# Mutating a minibinder against a Pseudomonas LprI family protein

The target was a lysozyme inhibitor LprI family protein from Pseudomonas.

Target sequence: MRFYLFAFGLTALVAFQPAFAMDEEDYSATFNTCLDESKGTTRDMLSCISAETKLQDTRLNEAYQNTMATFSDLQKAKLKETQRLWIKYRDANCSLYTNATGGTIDALNTASCLLDMTKARADELSRFTEQDPSL

Starting minibinder, 75 residues: LHLSRIVIGTLFPDPESLRAFEEFAEKHPDGSEESLRAFAEFLLKQADKTTDPKLAEARRAFAKDILADIAAKNQ

Here is the predicted structure of the unmutated complex.
Amino acid sequence: MRFYLFAFGLTALVAFQPAFAMDEEDYSATFNTCLDESKGTTRDMLSCISAETKLQDTRLNEAYQNTMATFSDLQKAKLKETQRLWIKYRDANCSLYTNATGGTIDALNTASCLLDMTKARADELSRFTEQDPSL
Amino acid sequence: LHLSRIVIGTLFPDPESLRAFEEFAEKHPDGSEESLRAFAEFLLKQADKTTDPKLAEARRAFAKDILADIAAKNQ
């Protein structure tokens, strides 16, 4: 575990490091506001999750295209195959939550799984083209 | 009973209530109707102790959704 230290003067908005505020660092400020303003219903939470998933899917597609643009033909072929496998794995992994209780908790768990995995993949691919890959 | 980290973070943002949920979940590991009813009751009891009115409302609303799901399945 790790990291510190660096959230500087400009960084009134980015002054957050690194510690372990995972949900806050992982998702957009709009998502956090959406959850804070929700009334705790499953409908409201699903709406927040759906909107953030669209944003993270856009981030993922941009990270993929940017990485492809810098990769050699051999690396492009590897990335294309790993992305194909990742999509299959994501869908299969998140399907473990369907019908687990028979209620709307299943939809929340499935949607959260898809969001979490999509953001994590976008972050992972973004590292190939980051100029300052701090943390 | 499994909940996503997003749901847990929304309903149990403080360490004390998170610990209470973790203890609840250990005693209710499945997604049965019995576990879901117990979770709705747990949320209502947590809401009664909650001083933040938005969090209390959220806990009660989530409990109501669980009970509505159960009622719909039994029809």
């Amino acid at each position: 575990m790790r990291f510190y230290l660096f959230a500087f003067g400009l960084t009134a908005l980015v002054a957050f490091q690194p510690a372990f505020a995972m949900d806050e660092e992982d998702y957009s400020a709009t998502f956090n506001t959406c959850l804070d303003e929700s009334k705790g219903t499953t409908r409201d939470m699903l709406s927040c999750i759906s909107a953030e998933t669209k944003l993270q899917d856009t981030r993922l597609n941009e990270a993929y295209q940017n990485t492809m643009a810098t990769f050699s033909d051999l690396q492009k072929a590897k990335l294309k195959e790993t992305q194909r496998l990742w999509i299959k794995y994501r869908d299969a992994n998140c399907s473990l939550y369907t019908n687990a209780t028979g209620g709307t908790i299943d939809a929340l768990n499935t949607a959260s799984c898809l969001l979490d995995m999509t953001k994590a993949r976008a972050d992972e691919l973004s590292r190939f083209t980051e100029q300052d890959p701090s943390l | 009973l499994h909940l996503s980290r997003i749901v847990i973070g929304t309903l149990f943002p403080d360490p004390e209530s998170l610990r209470a949920f973790e203890e609840f979940a250990e005693k209710h590991p499945d997604g049965s109707e019995e576990s879901l009813r117990a979770f709705a009751e747990f949320l209502l009891k947590q809401a009664d102790k909650t001083t933040d009115p938005k969090l209390a409302e959220a806990r009660r609303a989530f409990a109501k959704d669980i009970l509505a799901d159960i009622a719909a399945k039994n029809q």

All structures and binding effects here were computed with a model, and none was measured.

## Helix 4 and the N-terminal loop

The first mutant changed Asp65 to Arg in the binder's helix 4. The aspartate lay against target Thr42 and hydrogen-bonded to both its backbone and its side chain. When binding was examined, the prediction was a loss relative to the starting design. Arg65 left Thr42 for target Thr104, and several contacts elsewhere shifted. A long, positively charged side chain probably suited this spot poorly, and Asp65 stayed.

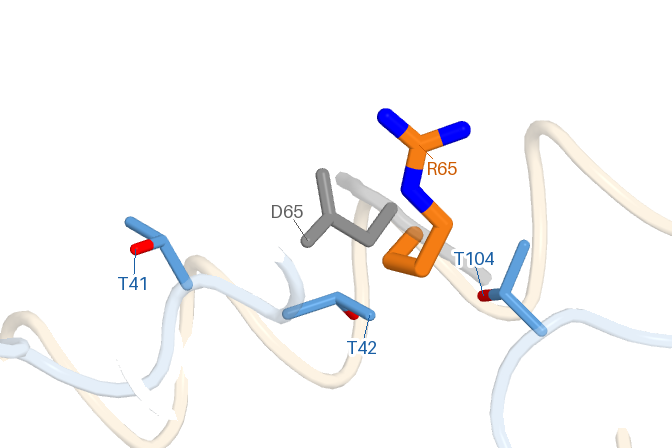
Asp65 to Arg beside target Thr41, Thr42 and Thr104, with the old side chain gray, the new one orange and the target's residues blue. Here and below, any dashes link polar atoms that lie close in one sampled model; the text follows the consensus of the predictions, so the two can differ.

Farther along helix 4, Lys73, which hydrogen-bonded to the backbone of target Thr101, was changed to Leu. With this mutation introduced, predicted binding was essentially unchanged, and it was not kept. Leu73 gave up the hydrogen bond and rested against target Gly102. Either the bond was worth little or the new contact made up for it.

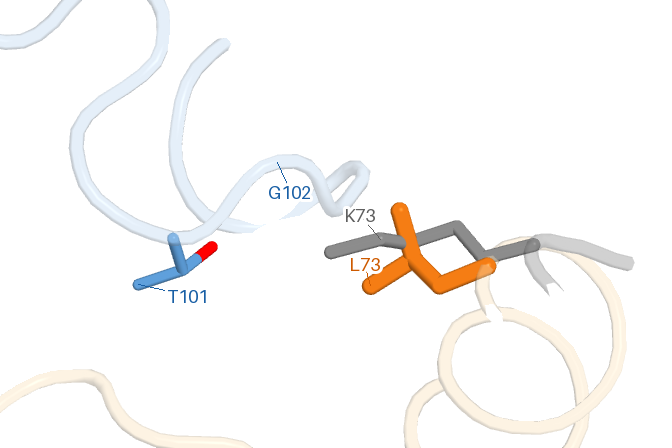
Lys73 to Leu, with target Thr101 and Gly102.

Leu1 to Asn altered the binder's first residue, which only grazed target Thr101. According to the model, it probably left the binder holding the target less tightly. Asn1 made no stable target contact, and binder Ile66 came away from target Ile105. Since the leucine had touched so little, the contacts did not clearly explain the loss.

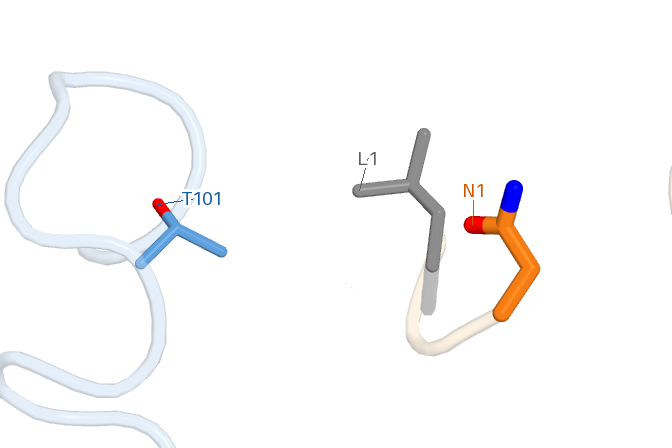
Leu1 to Asn, with target Thr101.

In the same binder loop, Leu3 sat against target Ile105. Changing Leu3 to Pro yielded a much looser binder in the prediction. Pro3 only brushed target Ile105 and Asn109, while binder His2 lost target Tyr97 and binder Ile66 lost target Ile105. Proline has less reach than leucine and restricts the backbone, so it may have both removed hydrophobic contact and distorted the loop.

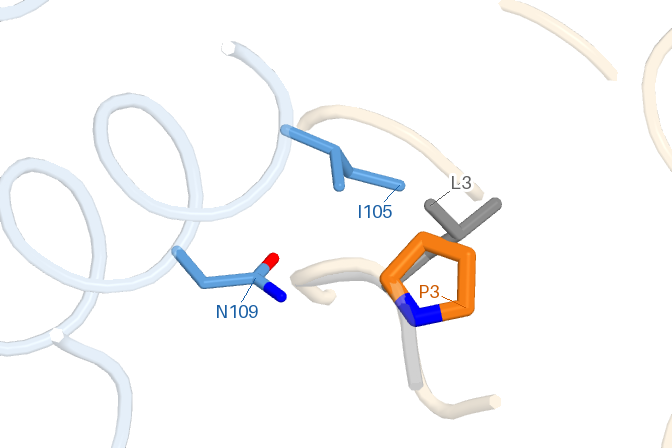
Leu3 to Pro, near target Ile105 and Asn109.

Leu3 to Phe put a larger hydrophobic group where the leucine had met target Ile105. Predicted affinity decreased relative to the best design so far, which was still the starting one. Phe3 continued to touch Ile105, so the contacts alone gave no reason. Taken with the proline result, this suggested that leucine's particular size and shape mattered.

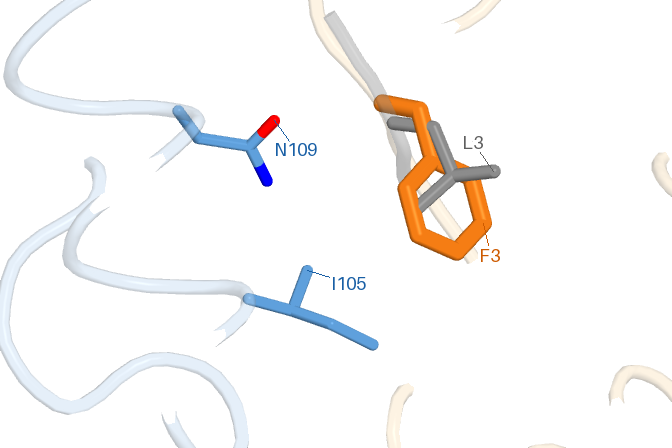
Leu3 to Phe, near target Ile105 and Asn109.

## Helix 4 along the target's Asp36 to Met45 stretch

Asp65 to Gln replaced the binder's hydrogen-bonding partner for target Thr42 with a longer, neutral amide. Computed binding came out level with the best design so far, and the aspartate was retained. Gln65 lost the Thr42 bonds and leaned on target Thr104, while binder Ala58 picked up target Lys39. Those bonds therefore seemed replaceable, which pointed to charge or bulk as the earlier problem with arginine.

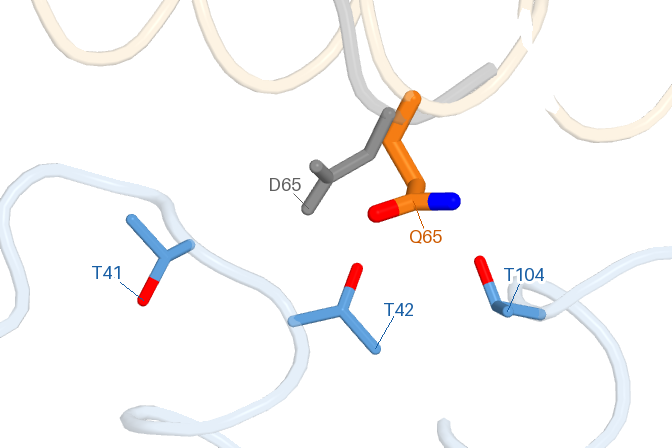
Asp65 to Gln, with target Thr41, Thr42 and Thr104.

Asp65 to Leu exchanged the same Thr42 partner for a nonpolar side chain of similar shape. Once it was introduced, predicted binding was greatly weakened. The model could not place this mutant on the target with confidence, so no new contacts could be read. Given that glutamine had been tolerated, the position probably needed a polar group that could be satisfied by the nearby target threonines or by water.

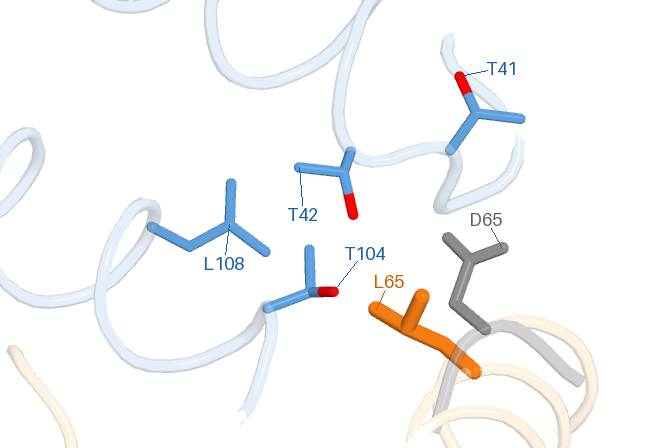
Asp65 to Leu, with target Thr41, Thr42, Thr104 and Leu108.

Binder Phe62 nestled among target Thr42, Met45, Ile105 and Leu108, and Phe62 to Tyr added a hydroxyl to its ring. The mutant was expected to bind less tightly. Tyr62 held on to Met45 and Leu108 but lost Thr42 and Ile105. Burying a hydroxyl without a partner is costly, and the ring may have shifted in this largely hydrophobic site to make room for it.

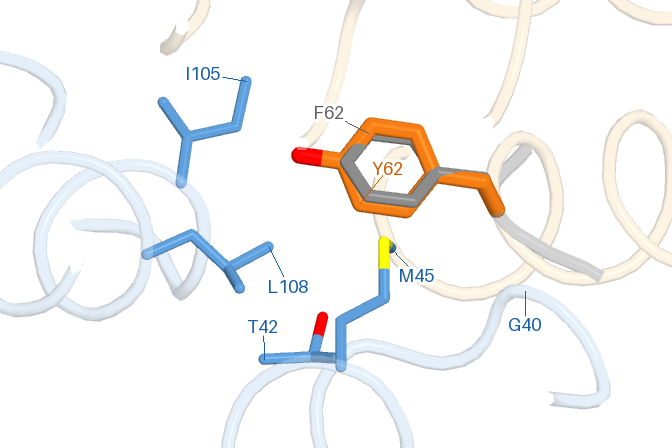
Phe62 to Tyr, among target Gly40, Thr42, Met45, Ile105 and Leu108.

Next door, binder Ala61 lightly touched the target loop at Lys39, Gly40 and Thr41. Ala61 to Thr gave a binder modelled as equivalent to the best design so far, and it was set aside. Thr61 made fuller contact with Gly40 and Thr41, but covering more of this fairly polar loop apparently added little.

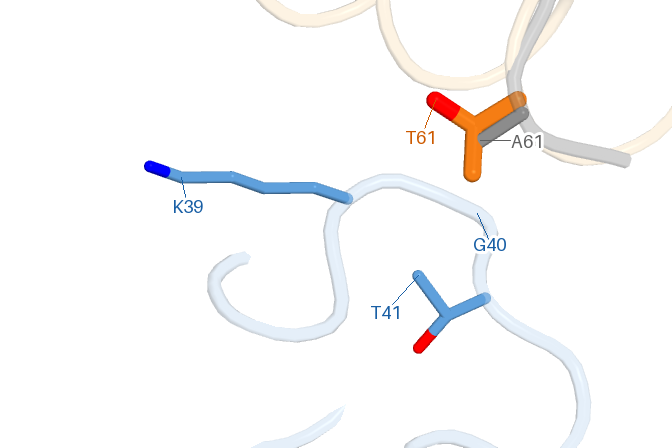
Ala61 to Thr, beside target Lys39, Gly40 and Thr41.

Lys54 to Arg kept the positive charge on a binder residue that just reached target Asp36. Predicted affinity matched that of the best design so far, so Lys54 stayed. Arg54 formed a hydrogen bond to the backbone of Asp36. Such a bond has to compete with water, which may be why it brought no gain.

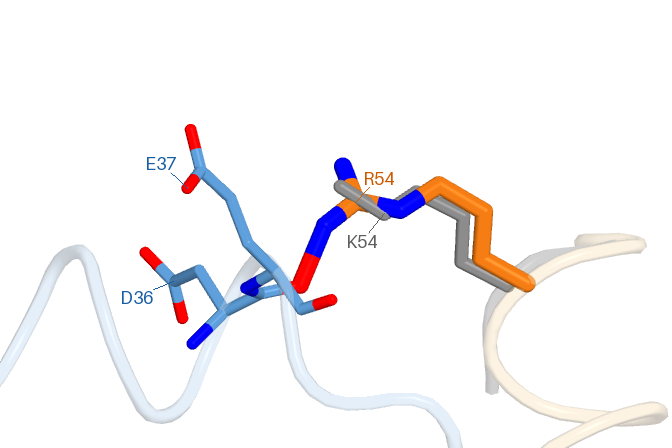
Lys54 to Arg, with target Asp36 and Glu37.

## Helices 1 to 3 and the N-terminal loop

In the binder's helix 1, Thr10 lay against target Met45. Thr10 to Val swapped its hydroxyl for a methyl group while preserving the branched shape. The predicted result for binding was a gain over the best design so far, and the mutation was carried forward. Val10 touched target Leu35 as well as Met45, and binder Val7 now also reached Met45. A fully nonpolar side chain probably matched this hydrophobic patch better, without demanding extra room.

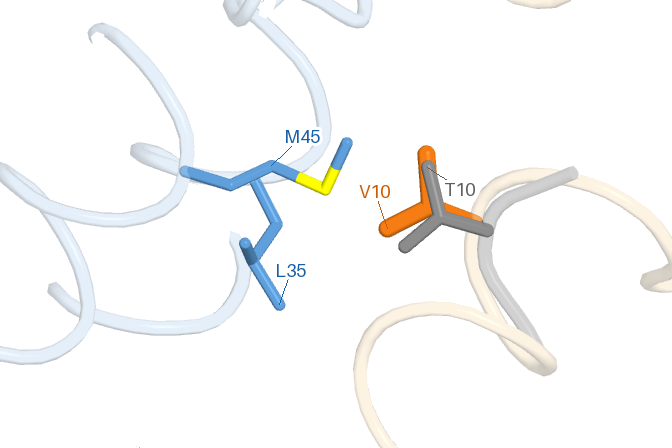
Thr10 to Val, with target Leu35 and Met45.

Binder His2 rested against target Tyr97 and Asn109 and used its backbone to hydrogen-bond to Asn109. When His2 to Tyr was introduced into the Val10 design, modelled binding hardly moved, and the histidine was kept. Tyr2 reproduced all of those contacts. A backbone bond does not require a particular side chain, and either flat ring seemed able to supply the packing.

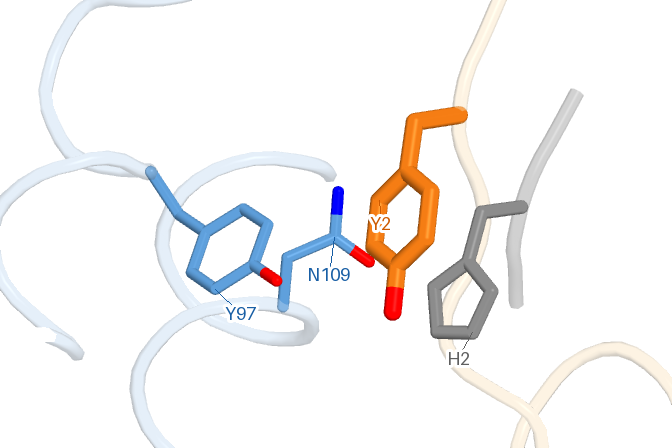
His2 to Tyr, with target Tyr97 and Asn109.

Leu36 to Phe enlarged a residue in the binder's helix 3 that touched target Thr101. By the prediction, this probably loosened the binder's hold. Phe36 kept Thr101 and reached target Ile105, while binder Ile66 lost its own contact with Ile105. The ring may have crowded its neighbors, taking over a contact that the binder already made.

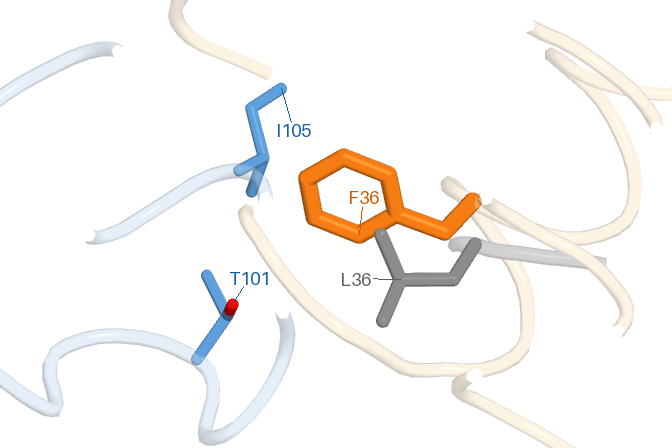
Leu36 to Phe, with target Thr101 and Ile105.

Glu22, in the binder's helix 2, had no lasting contact with the target. Glu22 to Leu yielded a binder predicted to be on a par with the best design so far, and it was not adopted. Leu22 found no stable partner either, so the added hydrophobic surface presumably had nothing on the target to cover.

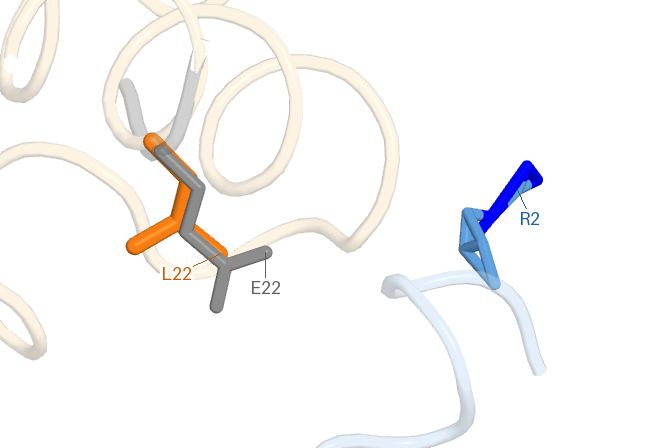
Glu22 to Leu, with target Arg2.

## Helices 4 and 1 around the target's Met45 and Leu108

Phe62 to Asp placed a short, charged side chain where the binder's ring had met target Thr42, Met45, Ile105 and Leu108. Computed affinity fell far below that of the best design so far. Asp62 only skimmed target Gly40, Thr41, Thr42 and Met45, and a new contact between binder Phe39 and target Ile105 did not compensate. The mutation likely left the hydrophobic site unfilled while bringing a charge close to it.

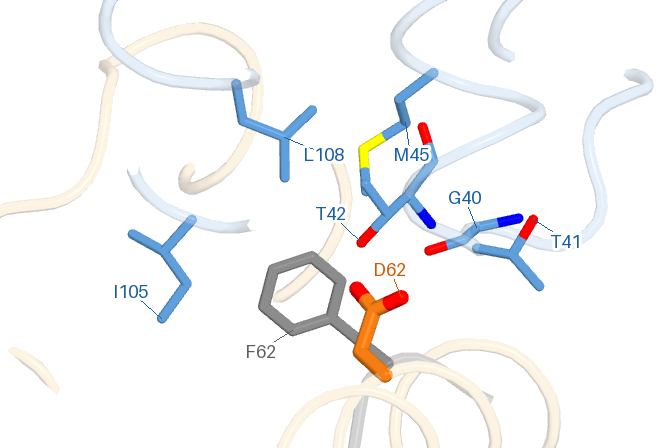
Phe62 to Asp, with target residues including Thr42, Met45, Ile105 and Leu108.

Binder Asp69 sat against target Gly103 and Thr104, hydrogen-bonding to the backbone and side chain of Thr104. For Asp69 to Glu, the binding prediction showed parity with the best design so far, and Asp69 remained. Glu69 preserved the Thr104 bonds but lost Gly103. Binder Val7 also lost target Met45, and binder Lys73 its bond to target Thr101. Keeping a carboxylate at Thr104 may have been enough despite these shifts.

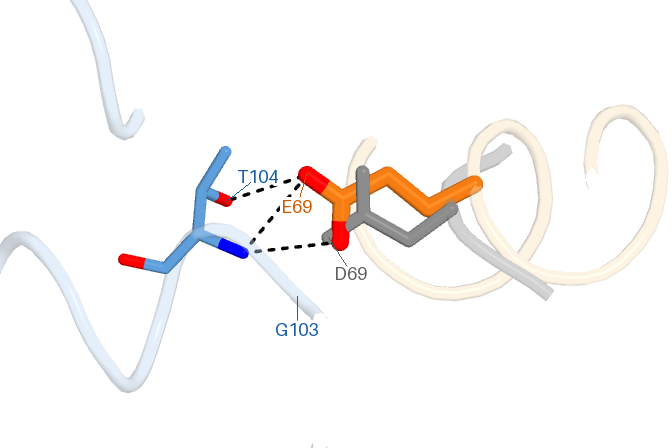
Asp69 to Glu, with target Gly103 and Thr104.

Arg5 to Pro changed the first residue of the binder's helix 1, which had no consistent target contact. When it was added to the Val10 design, predicted binding improved, making this the best design so far. Pro5 had no steady contact either, so the contacts did not explain the gain. Proline often fits well at the start of a helix, and it may have steadied binder Ser4 and Ile6, which did touch the target.

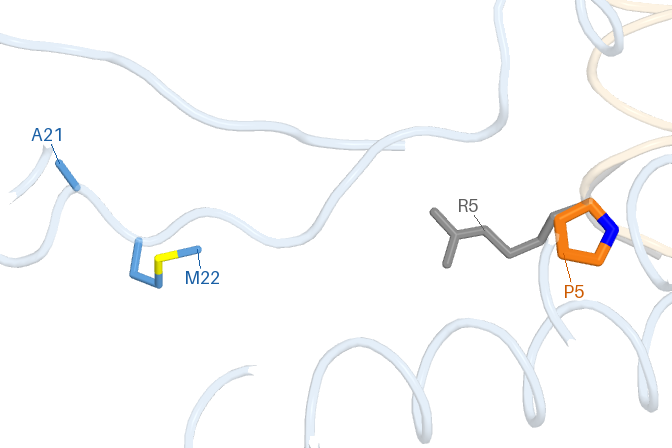
Arg5 to Pro, with target Ala21 and Met22.

In the design carrying Pro5 and Val10, binder Phe62 touched target Met45, Ile105 and Leu108. Phe62 to Trp was predicted to leave the target less tightly bound, and it was dropped. Trp62 hydrogen-bonded to the backbone of target Gly40 and touched target Thr42, Ile105 and Leu108, but lost Met45. Binder Lys54 and Ala58 gained contacts with target Ser38 and Gly40, respectively, while binder Asp65 lost its bonds to Thr42. The larger ring probably pushed helix 4 into a poorer fit.

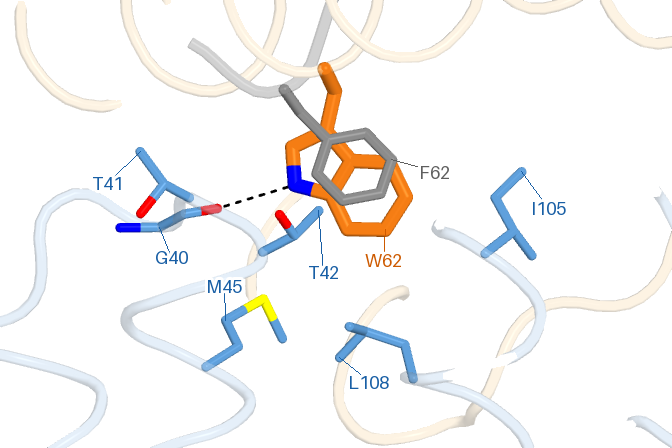
Phe62 to Trp, with target residues including Gly40, Thr42, Met45, Ile105 and Leu108.

Leu55 to Val shortened a side chain in the binder's helix 4 that made no stable target contact. It yielded a tighter binder in the model and was kept. Val55 also stayed clear of the target, but binder Phe39, Glu57 and Phe62 gained contacts with target Ile105, Lys39 and Thr104, respectively. Meanwhile, binder Ile66 lost Ile105, and binder Asp69 lost its bond to the Thr104 side chain. The effect was presumably indirect, perhaps through a small change in how the binder's helices packed together.

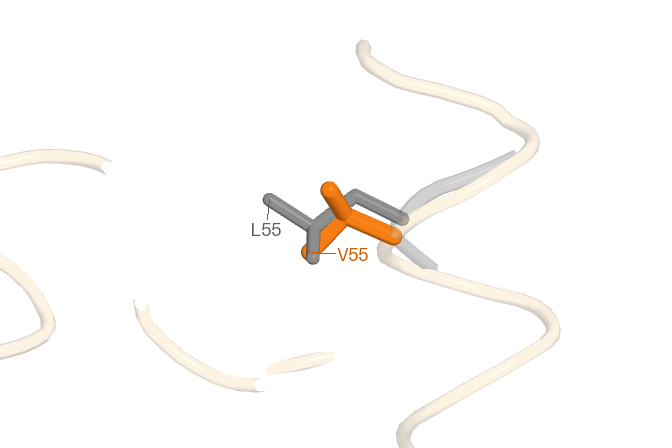
Leu55 to Val, with no target residue near enough to be drawn.

## The interface as a whole

The best design overall combined Arg5 to Pro, Thr10 to Val and Leu55 to Val. Its predicted binding was far better than that of the starting design, and its interface was modelled with confidence.

Final sequence: LHLSPIVIGVLFPDPESLRAFEEFAEKHPDGSEESLRAFAEFLLKQADKTTDPKVAEARRAFAKDILADIAAKNQ

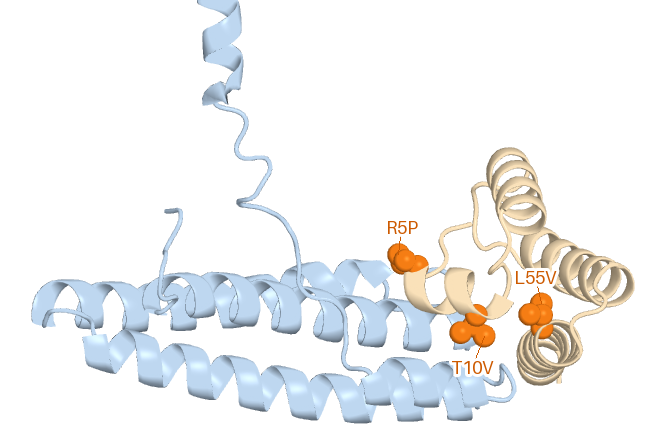
The whole final complex, with the target pale blue, the binder pale orange and the side chains that differ from the start as orange spheres.

The predictions favored closely fitting nonpolar side chains over target Leu35, Met45, Ile105 and Leu108. On the binder, that meant Phe at position 62, Leu at 3 and Val at 10, alongside Ile6, Val7 and Phe39, which were never varied. Leu also did better than Phe at position 36, opposite target Thr101.

Polar contacts surrounded this hydrophobic center. The backbones of binder His2 and Ser4 bonded to target Asn109, and Ser4 also bonded to target Ser112. Binder position 2 accepted His or Tyr, position 65 accepted Asp or Gln, and position 69 accepted either acidic residue against target Thr104. Pro5 and Val55 were favored without steady target contacts, so positions outside the interface also deserved attention.

The predictions argued against larger rings at binder positions 3, 36 and 62, a hydroxyl or negative charge at 62, proline at 3, and Leu or Arg at 65. Extra contacts from positions 54 and 61 brought no predicted benefit, whereas replacing a hydroxyl with a methyl at the hydrophobic patch did.